# Designing a minibinder against a DUF2867 domain-containing protein

Our target is a DUF2867 domain-containing protein from the Sinorhizobium/Ensifer group.

Target sequence: MPKGLARANEEFMRPRSVAARLPNAWLPGADWADCHELLFIGERVSALEAASRTLGSAPRWVRTLLGLRNRLTSPLGLKATAPAADSGLVGAFPIVRGGEHETVLGFDDRHLDFRIIVEVRDGPAESQVIGITTLVRRRNLFGYLYLAAVTPFHKAIVPALLAELNARR

Starting binder sequence: SERYREMKEILREMIRFVGPDSPWGRILREMLRAVERLERSEESGDGDSRERRRARAELYAAMMYGMPHMFQ

Modelled complex:
Amino acid sequence: MPKGLARANEEFMRPRSVAARLPNAWLPGADWADCHELLFIGERVSALEAASRTLGSAPRWVRTLLGLRNRLTSPLGLKATAPAADSGLVGAFPIVRGGEHETVLGFDDRHLDFRIIVEVRDGPAESQVIGITTLVRRRNLFGYLYLAAVTPFHKAIVPALLAELNARR
Amino acid sequence: SERYREMKEILREMIRFVGPDSPWGRILREMLRAVERLERSEESGDGDSRERRRARAELYAAMMYGMPHMFQ
Repeated sequence: MPKGLARANEEFMRPRSVAARLPNAWLPGADWADCHELLFIGERVSALEAASRTLGSAPRWVRTLLGLRNRLTSPLGLKATAPAADSGLVGAFPIVRGGEHETVLGFDDRHLDFRIIVEVRDGPAESQVIGITTLVRRRNLFGYLYLAAVTPFHKAIVPALLAELNARR
Repeated sequence: SERYREMKEILREMIRFVGPDSPWGRILREMLRAVERLERSEESGDGDSRERRRARAELYAAMMYGMPHMFQ
């Protein structure tokens, strides 16, 4: 395959930053938002499948830390870390709502609350549009500092995770 | 590249803040090495794209989940 042709195909399949709308019902108090969309060409996926393929990995130490917190913080119902929780995780992220067209992940913290919304809708010519919207409510100064530290990682990694969905073997 | 430079700088600042030999410092140093491996993999074109995707997702989870524990 000529490099020029392969590079042009890759540019067509790259994600785009799009406007994220606030307010959003999944986090009404959010004061920061970001959205990236990908035109996905491949076997059709649900929002949960797209979430799993993009965000479904976590380091062992993160998984251990999450499991340890659950054991130490009691069987008495430390399950409500978000307004509405389904069960399970995608990677390290608790599922707030799993679904075919929309999967919402996230948790609340004393410094900030966040949601990651993975959406899938029909695109042109049998393609799908896969979007990842991130919403943050910063609750205090440490929340602002924390998001500032995370933002470069977020801006670098989320589009790259989406772009890899279209990668050929 | 510019994005990897920012990520590395942030990790270095965090390591300085918590101490390089602290338990969190060791985790952050492992994350810094992971960023460096990703950068080399992208520059050389070596490696499986699925492996790079997994490494990116793990770094993102570490930043989004692991960092709150440093401030609590």

Every structure and binding outcome we discuss is a computer prediction rather than a measurement.

## 1. Position 56

We begin on the binder's third helix, with leucine in place of Arg56. The variant ranks higher than the starting design and becomes our baseline. Arginine lies against the target's Ala160 and Leu161 and forms a salt bridge with its Glu164. Leucine gives up the bridge, keeps both nonpolar neighbours and adds target Ile157, so it probably suits this greasy patch better. Meanwhile, binder Ser49 and Arg52 pick up contacts with Glu164.

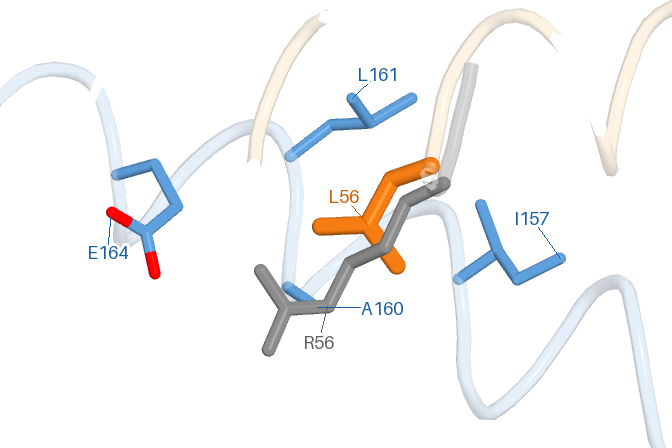
Leucine (orange) in place of binder Arg56 (gray), with target Ile157, Ala160, Leu161 and Glu164 in blue. These views use one predicted model apiece and draw its polar contacts as dashes; the text goes by what most predictions agree on, which may be fewer bonds.

## 2. Position 68

Farther along that helix, we have aspartate in place of Pro68. The ranking is essentially unchanged, and the baseline stays. Proline rests on target Tyr146, whereas aspartate sits near the like charge of target Asp109. Binder Met63 also loses its backbone hydrogen bond to Tyr146. A contact gained between binder Trp24 and target Trp61 may offset these apparent costs.

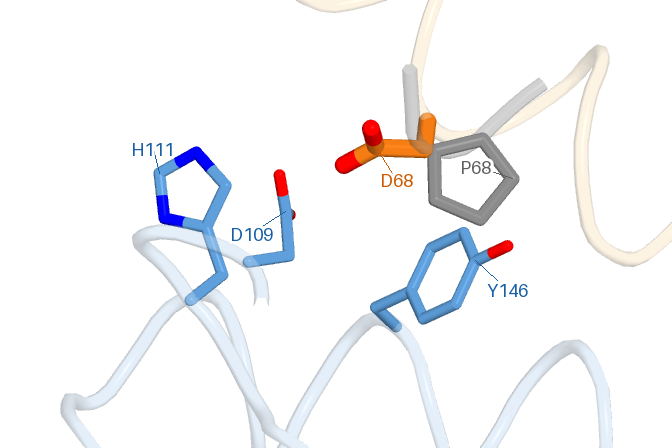
Aspartate in place of binder Pro68, with target Asp109, His111 and Tyr146.

## 3. Position 11

On the first helix, consider tryptophan in place of Leu11. The modelled interface deteriorates, so leucine stays. Both side chains touch target Phe153, but with tryptophan, binder Ile10 loses that ring and binder Met7 loses target Ile157. The larger residue may be disturbing its neighbours, despite new contacts elsewhere.

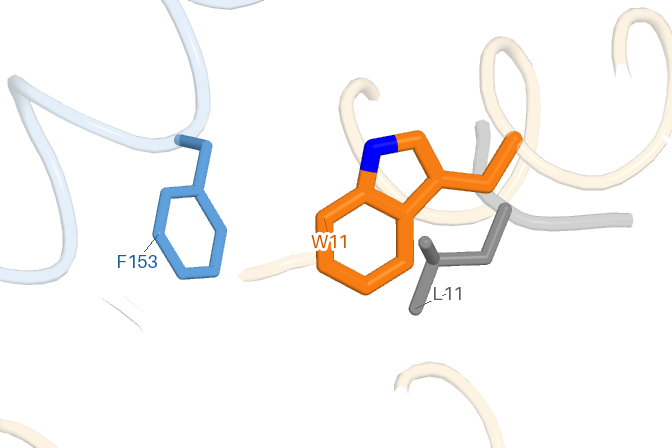
Tryptophan in place of binder Leu11, with target Phe153.

## 4. Positions 3 and 58

Now take lysine in place of Arg3 on the first helix and valine in place of Glu58 on the third. This variant ranks far below the baseline. Lysine only grazes target Ala156, where arginine rests. Glutamate lies along the target's Ser57, Ala58 and Pro59 loop, while valine reaches just the proline. Shorter reach could matter at either site, and we cannot separate the two.

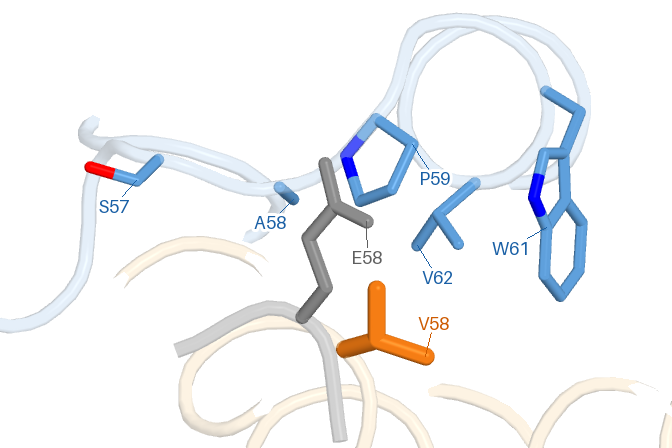
Valine in place of binder Glu58, with target Ser57, Ala58 and Pro59.

## 5. Positions 6 and 59

On the same two helices come phenylalanine in place of Glu6 and methionine in place of Leu59. The pair ranks much worse and is dropped. Phenylalanine makes fuller contact with target Pro152 than glutamate does, and methionine, like leucine, merely brushes target Ile157. These contacts do not explain the decline.

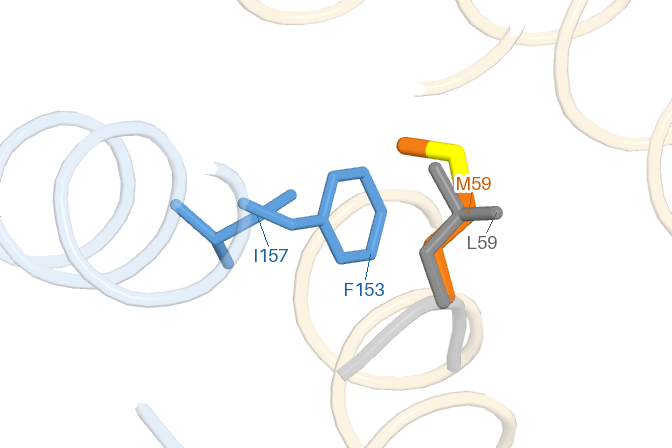
Methionine in place of binder Leu59, with target Phe153 and Ile157.

## 6. Positions 67 and 71

At the end of the third helix, we have phenylalanine in place of Met67 and leucine in place of Phe71. The modelled interface improves, and both enter the baseline. Position 67 switches from target Tyr146 to target Trp61, position 71 keeps target Phe142, and binder His69 gains target Leu65. The new aromatic pairing is a plausible benefit, although neither replacement is tested alone.

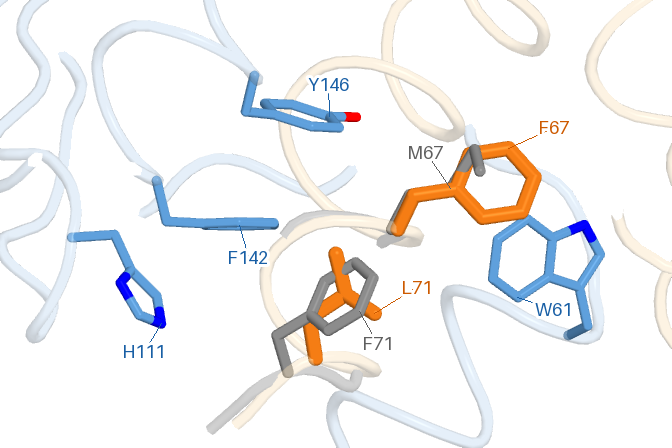
Phenylalanine in place of binder Met67 and leucine in place of Phe71, with target Trp61, Phe142 and Tyr146.

## 7. Positions 27 and 62

Next are methionine in place of Ile27 on the second helix and tryptophan in place of Ala62 on the third. Together they rank lower than the baseline. Both original residues touch target Trp61. The new tryptophan does too, but methionine scarcely reaches it and binder Phe67 loses it. Perhaps the added bulk crowds out other partners of that ring.

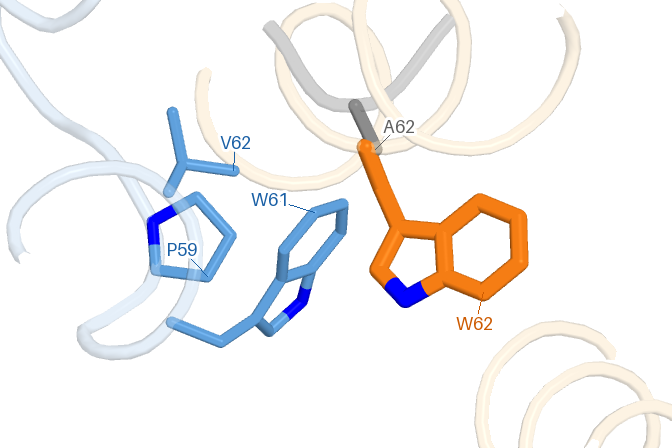
Tryptophan in place of binder Ala62, with target Pro59, Trp61 and Val62.

## 8. Position 42

What about asparagine in place of Glu42, on the second helix? It ranks about level with the baseline, which we keep. Glutamate sits near the like charge of target Glu164, while asparagine has no consistent target partner, and binder His69 loses target Leu65. Removing an apparent repulsion brings no net gain here.

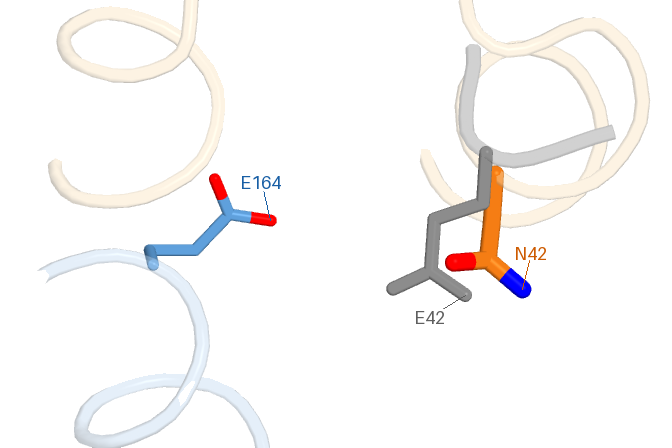
Asparagine in place of binder Glu42, with target Glu164.

## 9. Position 7

Back on the first helix, we have arginine in place of Met7. The modelled interface deteriorates sharply, so methionine remains. It covers the target's Phe153, Ala156 and Ile157, whereas arginine meets target Pro152 and Phe153 with the binder in a different orientation. The likely lesson is that this nonpolar surface accommodates a charge poorly.

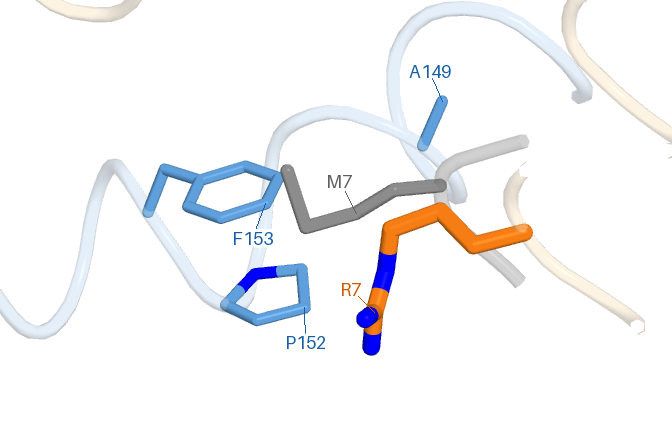
Arginine in place of binder Met7, with target Ala149, Pro152 and Phe153 and the old binder overlaid on the new pose.

## 10. Positions 49 and 69

This variant has proline in place of Ser49 and glutamate in place of His69, at opposite ends of the third helix. It ranks worse, and the baseline holds. Proline touches target Ala167 but loses serine's hydrogen bonds to target Glu164, as we might expect of a residue with no donor. Glutamate gives up histidine's contacts with target Leu65, Arg69 and Phe107. Either loss could be responsible.

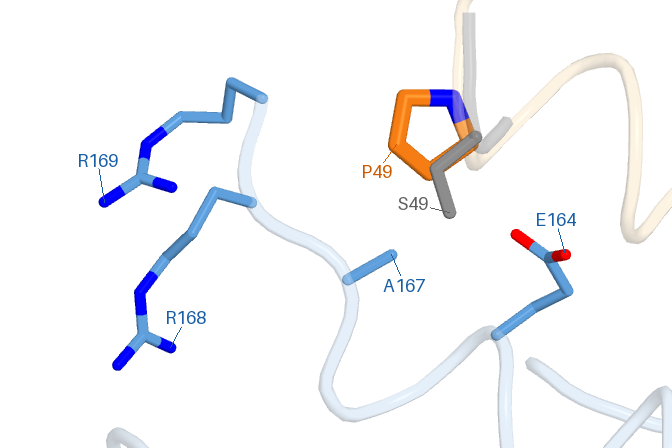
Proline in place of binder Ser49, with target Glu164 and Ala167.

## 11. Positions 58 and 67

Staying on the third helix, take leucine in place of Glu58 and methionine in place of Phe67. The result ranks lower and is set aside. The binder shifts, with position 58 leaving the target's Ser57 to Pro59 loop for its Trp61 and Val62. Position 67 trades Trp61 for target His111, Phe142 and Tyr146. The earlier arrangement seems preferable, but we cannot say which replacement upsets it.

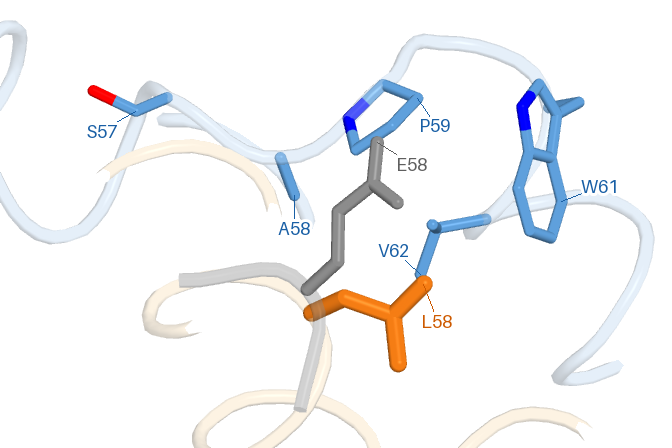
Leucine in place of binder Glu58, with target Ser57, Ala58, Pro59, Trp61 and Val62.

## 12. Positions 7 and 52

Here we have phenylalanine in place of Met7 on the first helix and tryptophan in place of Arg52 on the third. The variant ranks far worse. In the baseline, methionine covers the patch around target Phe153 and arginine forms a salt bridge with target Glu164. The variant cannot be placed reliably on the target, so crowding and the loss of that bridge are only possible explanations.

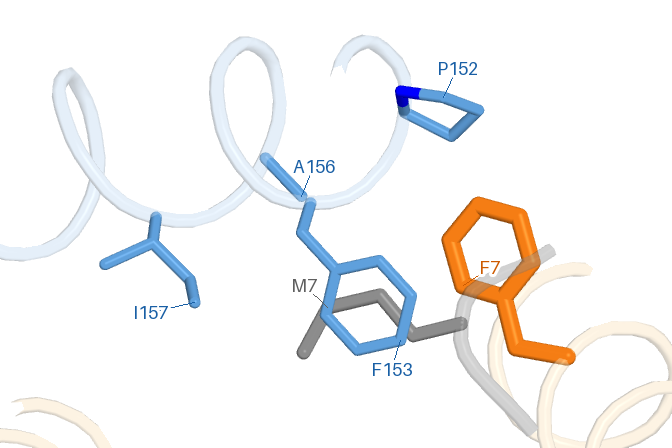
Phenylalanine in place of binder Met7, overlaid on the earlier design's pose, with target Pro152, Phe153, Ala156 and Ile157.

## 13. Positions 11 and 52

Now pair glutamate in place of Leu11 with phenylalanine in place of Arg52. The modelled interface deteriorates greatly, and neither is kept. Glutamate still touches target Phe153, but brings a charge to a nonpolar contact. Phenylalanine loses the salt bridge to target Glu164 and finds no lasting partner. Both look costly, and several first-helix contacts also disappear.

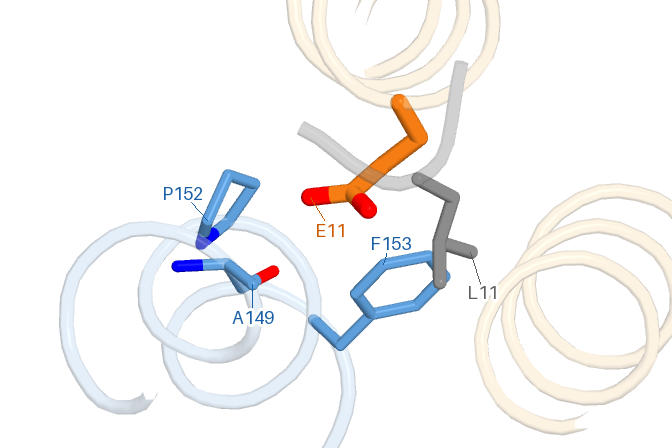
Glutamate in place of binder Leu11, with target Ala149, Pro152 and Phe153 and the old binder overlaid on the new pose.

## 14. Positions 11 and 58

Consider valine in place of Leu11 and alanine in place of Glu58. This combination ranks much lower than the baseline. Valine loses leucine's contact with target Phe153. Alanine touches target Pro59 and Trp61, but lets go of target Ser57 and Ala58. Both may be too short for these sites, though their separate effects are unknown.

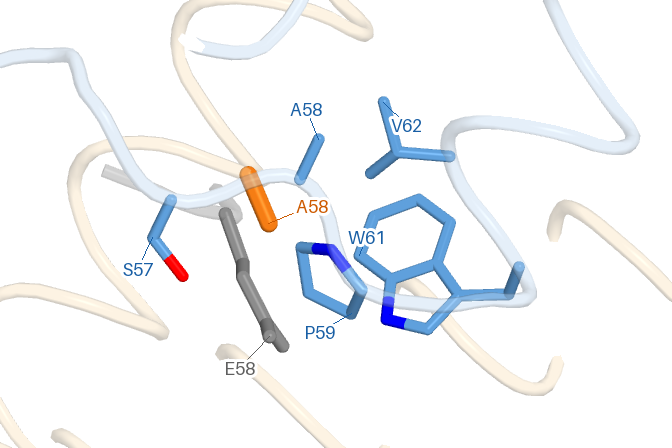
Alanine in place of binder Glu58, with target Ser57, Ala58, Pro59 and Trp61.

## 15. Position 57

On the third helix comes isoleucine in place of Ala57. It ranks worse, so alanine stays. Isoleucine keeps the target's Leu55 and Ser57 and adds its Thr54 and Leu161. However, binder Ser49 loses its hydrogen bond to the backbone of target Glu164, and binder His69 loses target Leu65. Extra local contact may come at the expense of the wider fit.

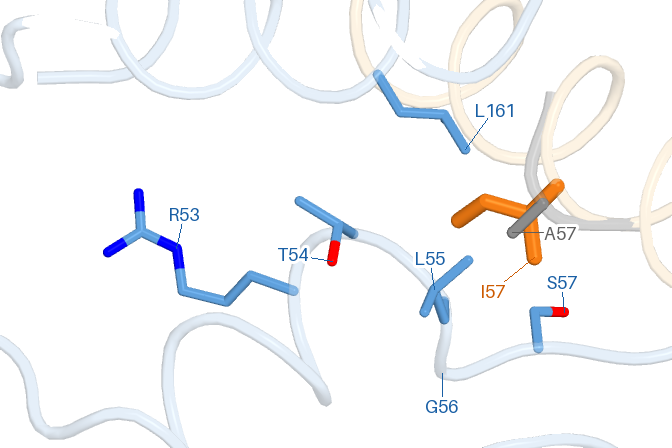
Isoleucine in place of binder Ala57, with target Thr54, Leu55, Ser57 and Leu161.

## 16. Positions 10 and 62

We turn to methionine in place of Ile10 on the first helix and isoleucine in place of Ala62 on the third. The ranking hardly moves, and the baseline is retained. Methionine adds target Ala149 to Pro152 and Phe153, and isoleucine adds target Pro59 to Trp61. As with tryptophan at position 62, binder Phe67 loses Trp61, which may cancel the gains.

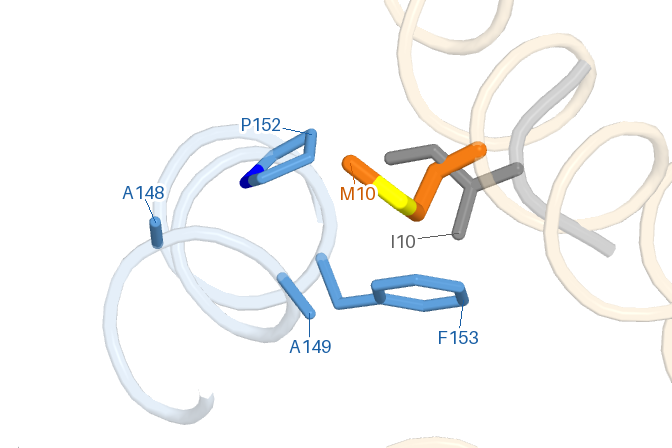
Methionine in place of binder Ile10, with target Ala149, Pro152 and Phe153.

## 17. Position 3

Near the start of the first helix, take tyrosine in place of Arg3. This ranks better and becomes the baseline. Arginine touches target Ala156 and Ala160, while tyrosine lies against target Pro152, Lys155 and Ala156. Binder Met7 also gains Pro152, and binder Ile10 gains target Ala149. The broad ring may help seat one helix against the other, despite some contacts lost elsewhere.

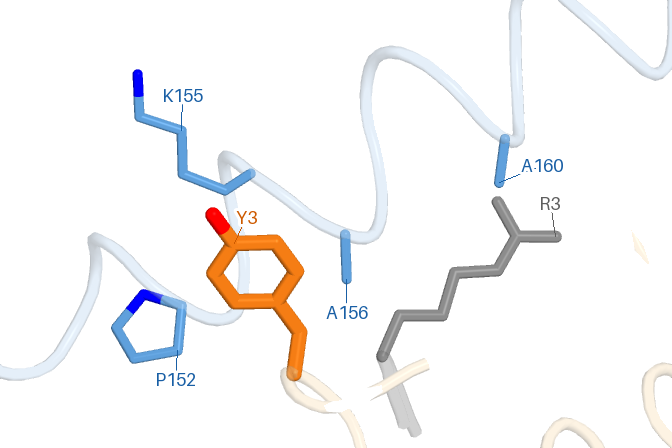
Tyrosine in place of binder Arg3, with target Pro152, Lys155, Ala156 and Ala160.

## 18. Positions 63 and 69

On the third helix, we have alanine in place of Met63 and glutamate in place of His69. The modelled interface improves, and both are carried forward. Alanine keeps target Phe153 but loses target Val150 and the backbone hydrogen bond to target Tyr146. Glutamate trades target Arg69 and Phe107 for target Leu65, so we have no salt bridge to credit. Binder Leu59 now reaches Phe153, suggesting that alanine makes room. Still, Glu69 also appears in a lower-ranking pair, and neither replacement is isolated.

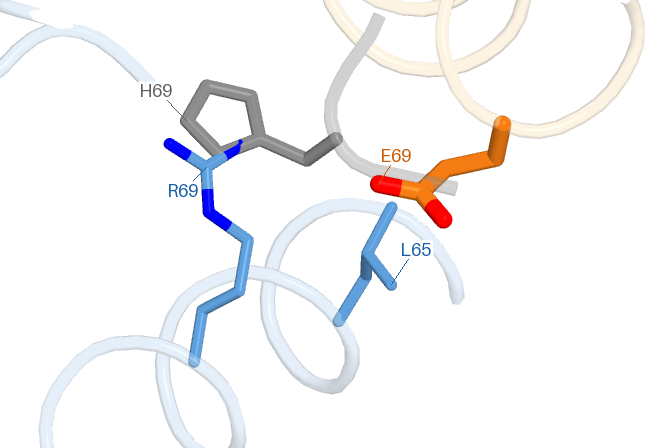
Glutamate in place of binder His69, with target Leu65 and Arg69 and the old binder overlaid on the new pose.

## What this target wants from a binder

That variant is our best overall, ranking far higher than the start with a confidently predicted interface. It carries Tyr3, Leu56, Ala63, Phe67, Glu69 and Leu71.

Final binder sequence: SEYYREMKEILREMIRFVGPDSPWGRILREMLRAVERLERSEESGDGDSRERRRALAELYAAAMYGFPEMLQ

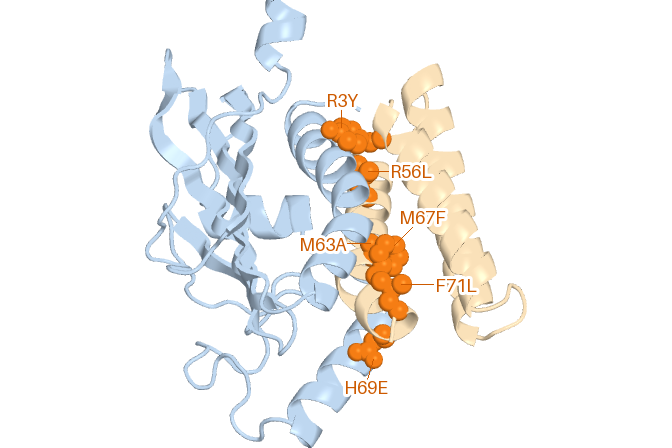
The final complex, with the target pale blue, the binder pale orange and side chains that differ from the start as orange spheres.

The predictions favor a largely nonpolar face built around the binder's third helix. Its Tyr60, Met64 and Tyr65 gather around target Phe93, with the tyrosines hydrogen bonding to target His154 and the backbone of target Ala92. No variant replaces these three, so we infer their importance from contacts alone.

The clearest gains come from leucine at binder position 56, facing target Ile157 and Leu161, and tyrosine at position 3, beside target Pro152. Around target Phe153, the predictions favor the binder's medium-sized hydrophobic Met7 and Leu11. Its Phe67 and Leu71 are supported as a pair, as are Ala63 and Glu69. At the edges, they favor keeping binder Ser49 and Arg52 as polar partners for target Glu164, and binder Glu58 along the target's Ser57 to Pro59 loop, although that evidence also comes from paired replacements.

What the predictions disfavor in the binder is charge at position 7, a bulky ring at 11 and a larger, branched side chain in place of Ala57. Additional contacts seem worthwhile only when the rest of the interface can accommodate them.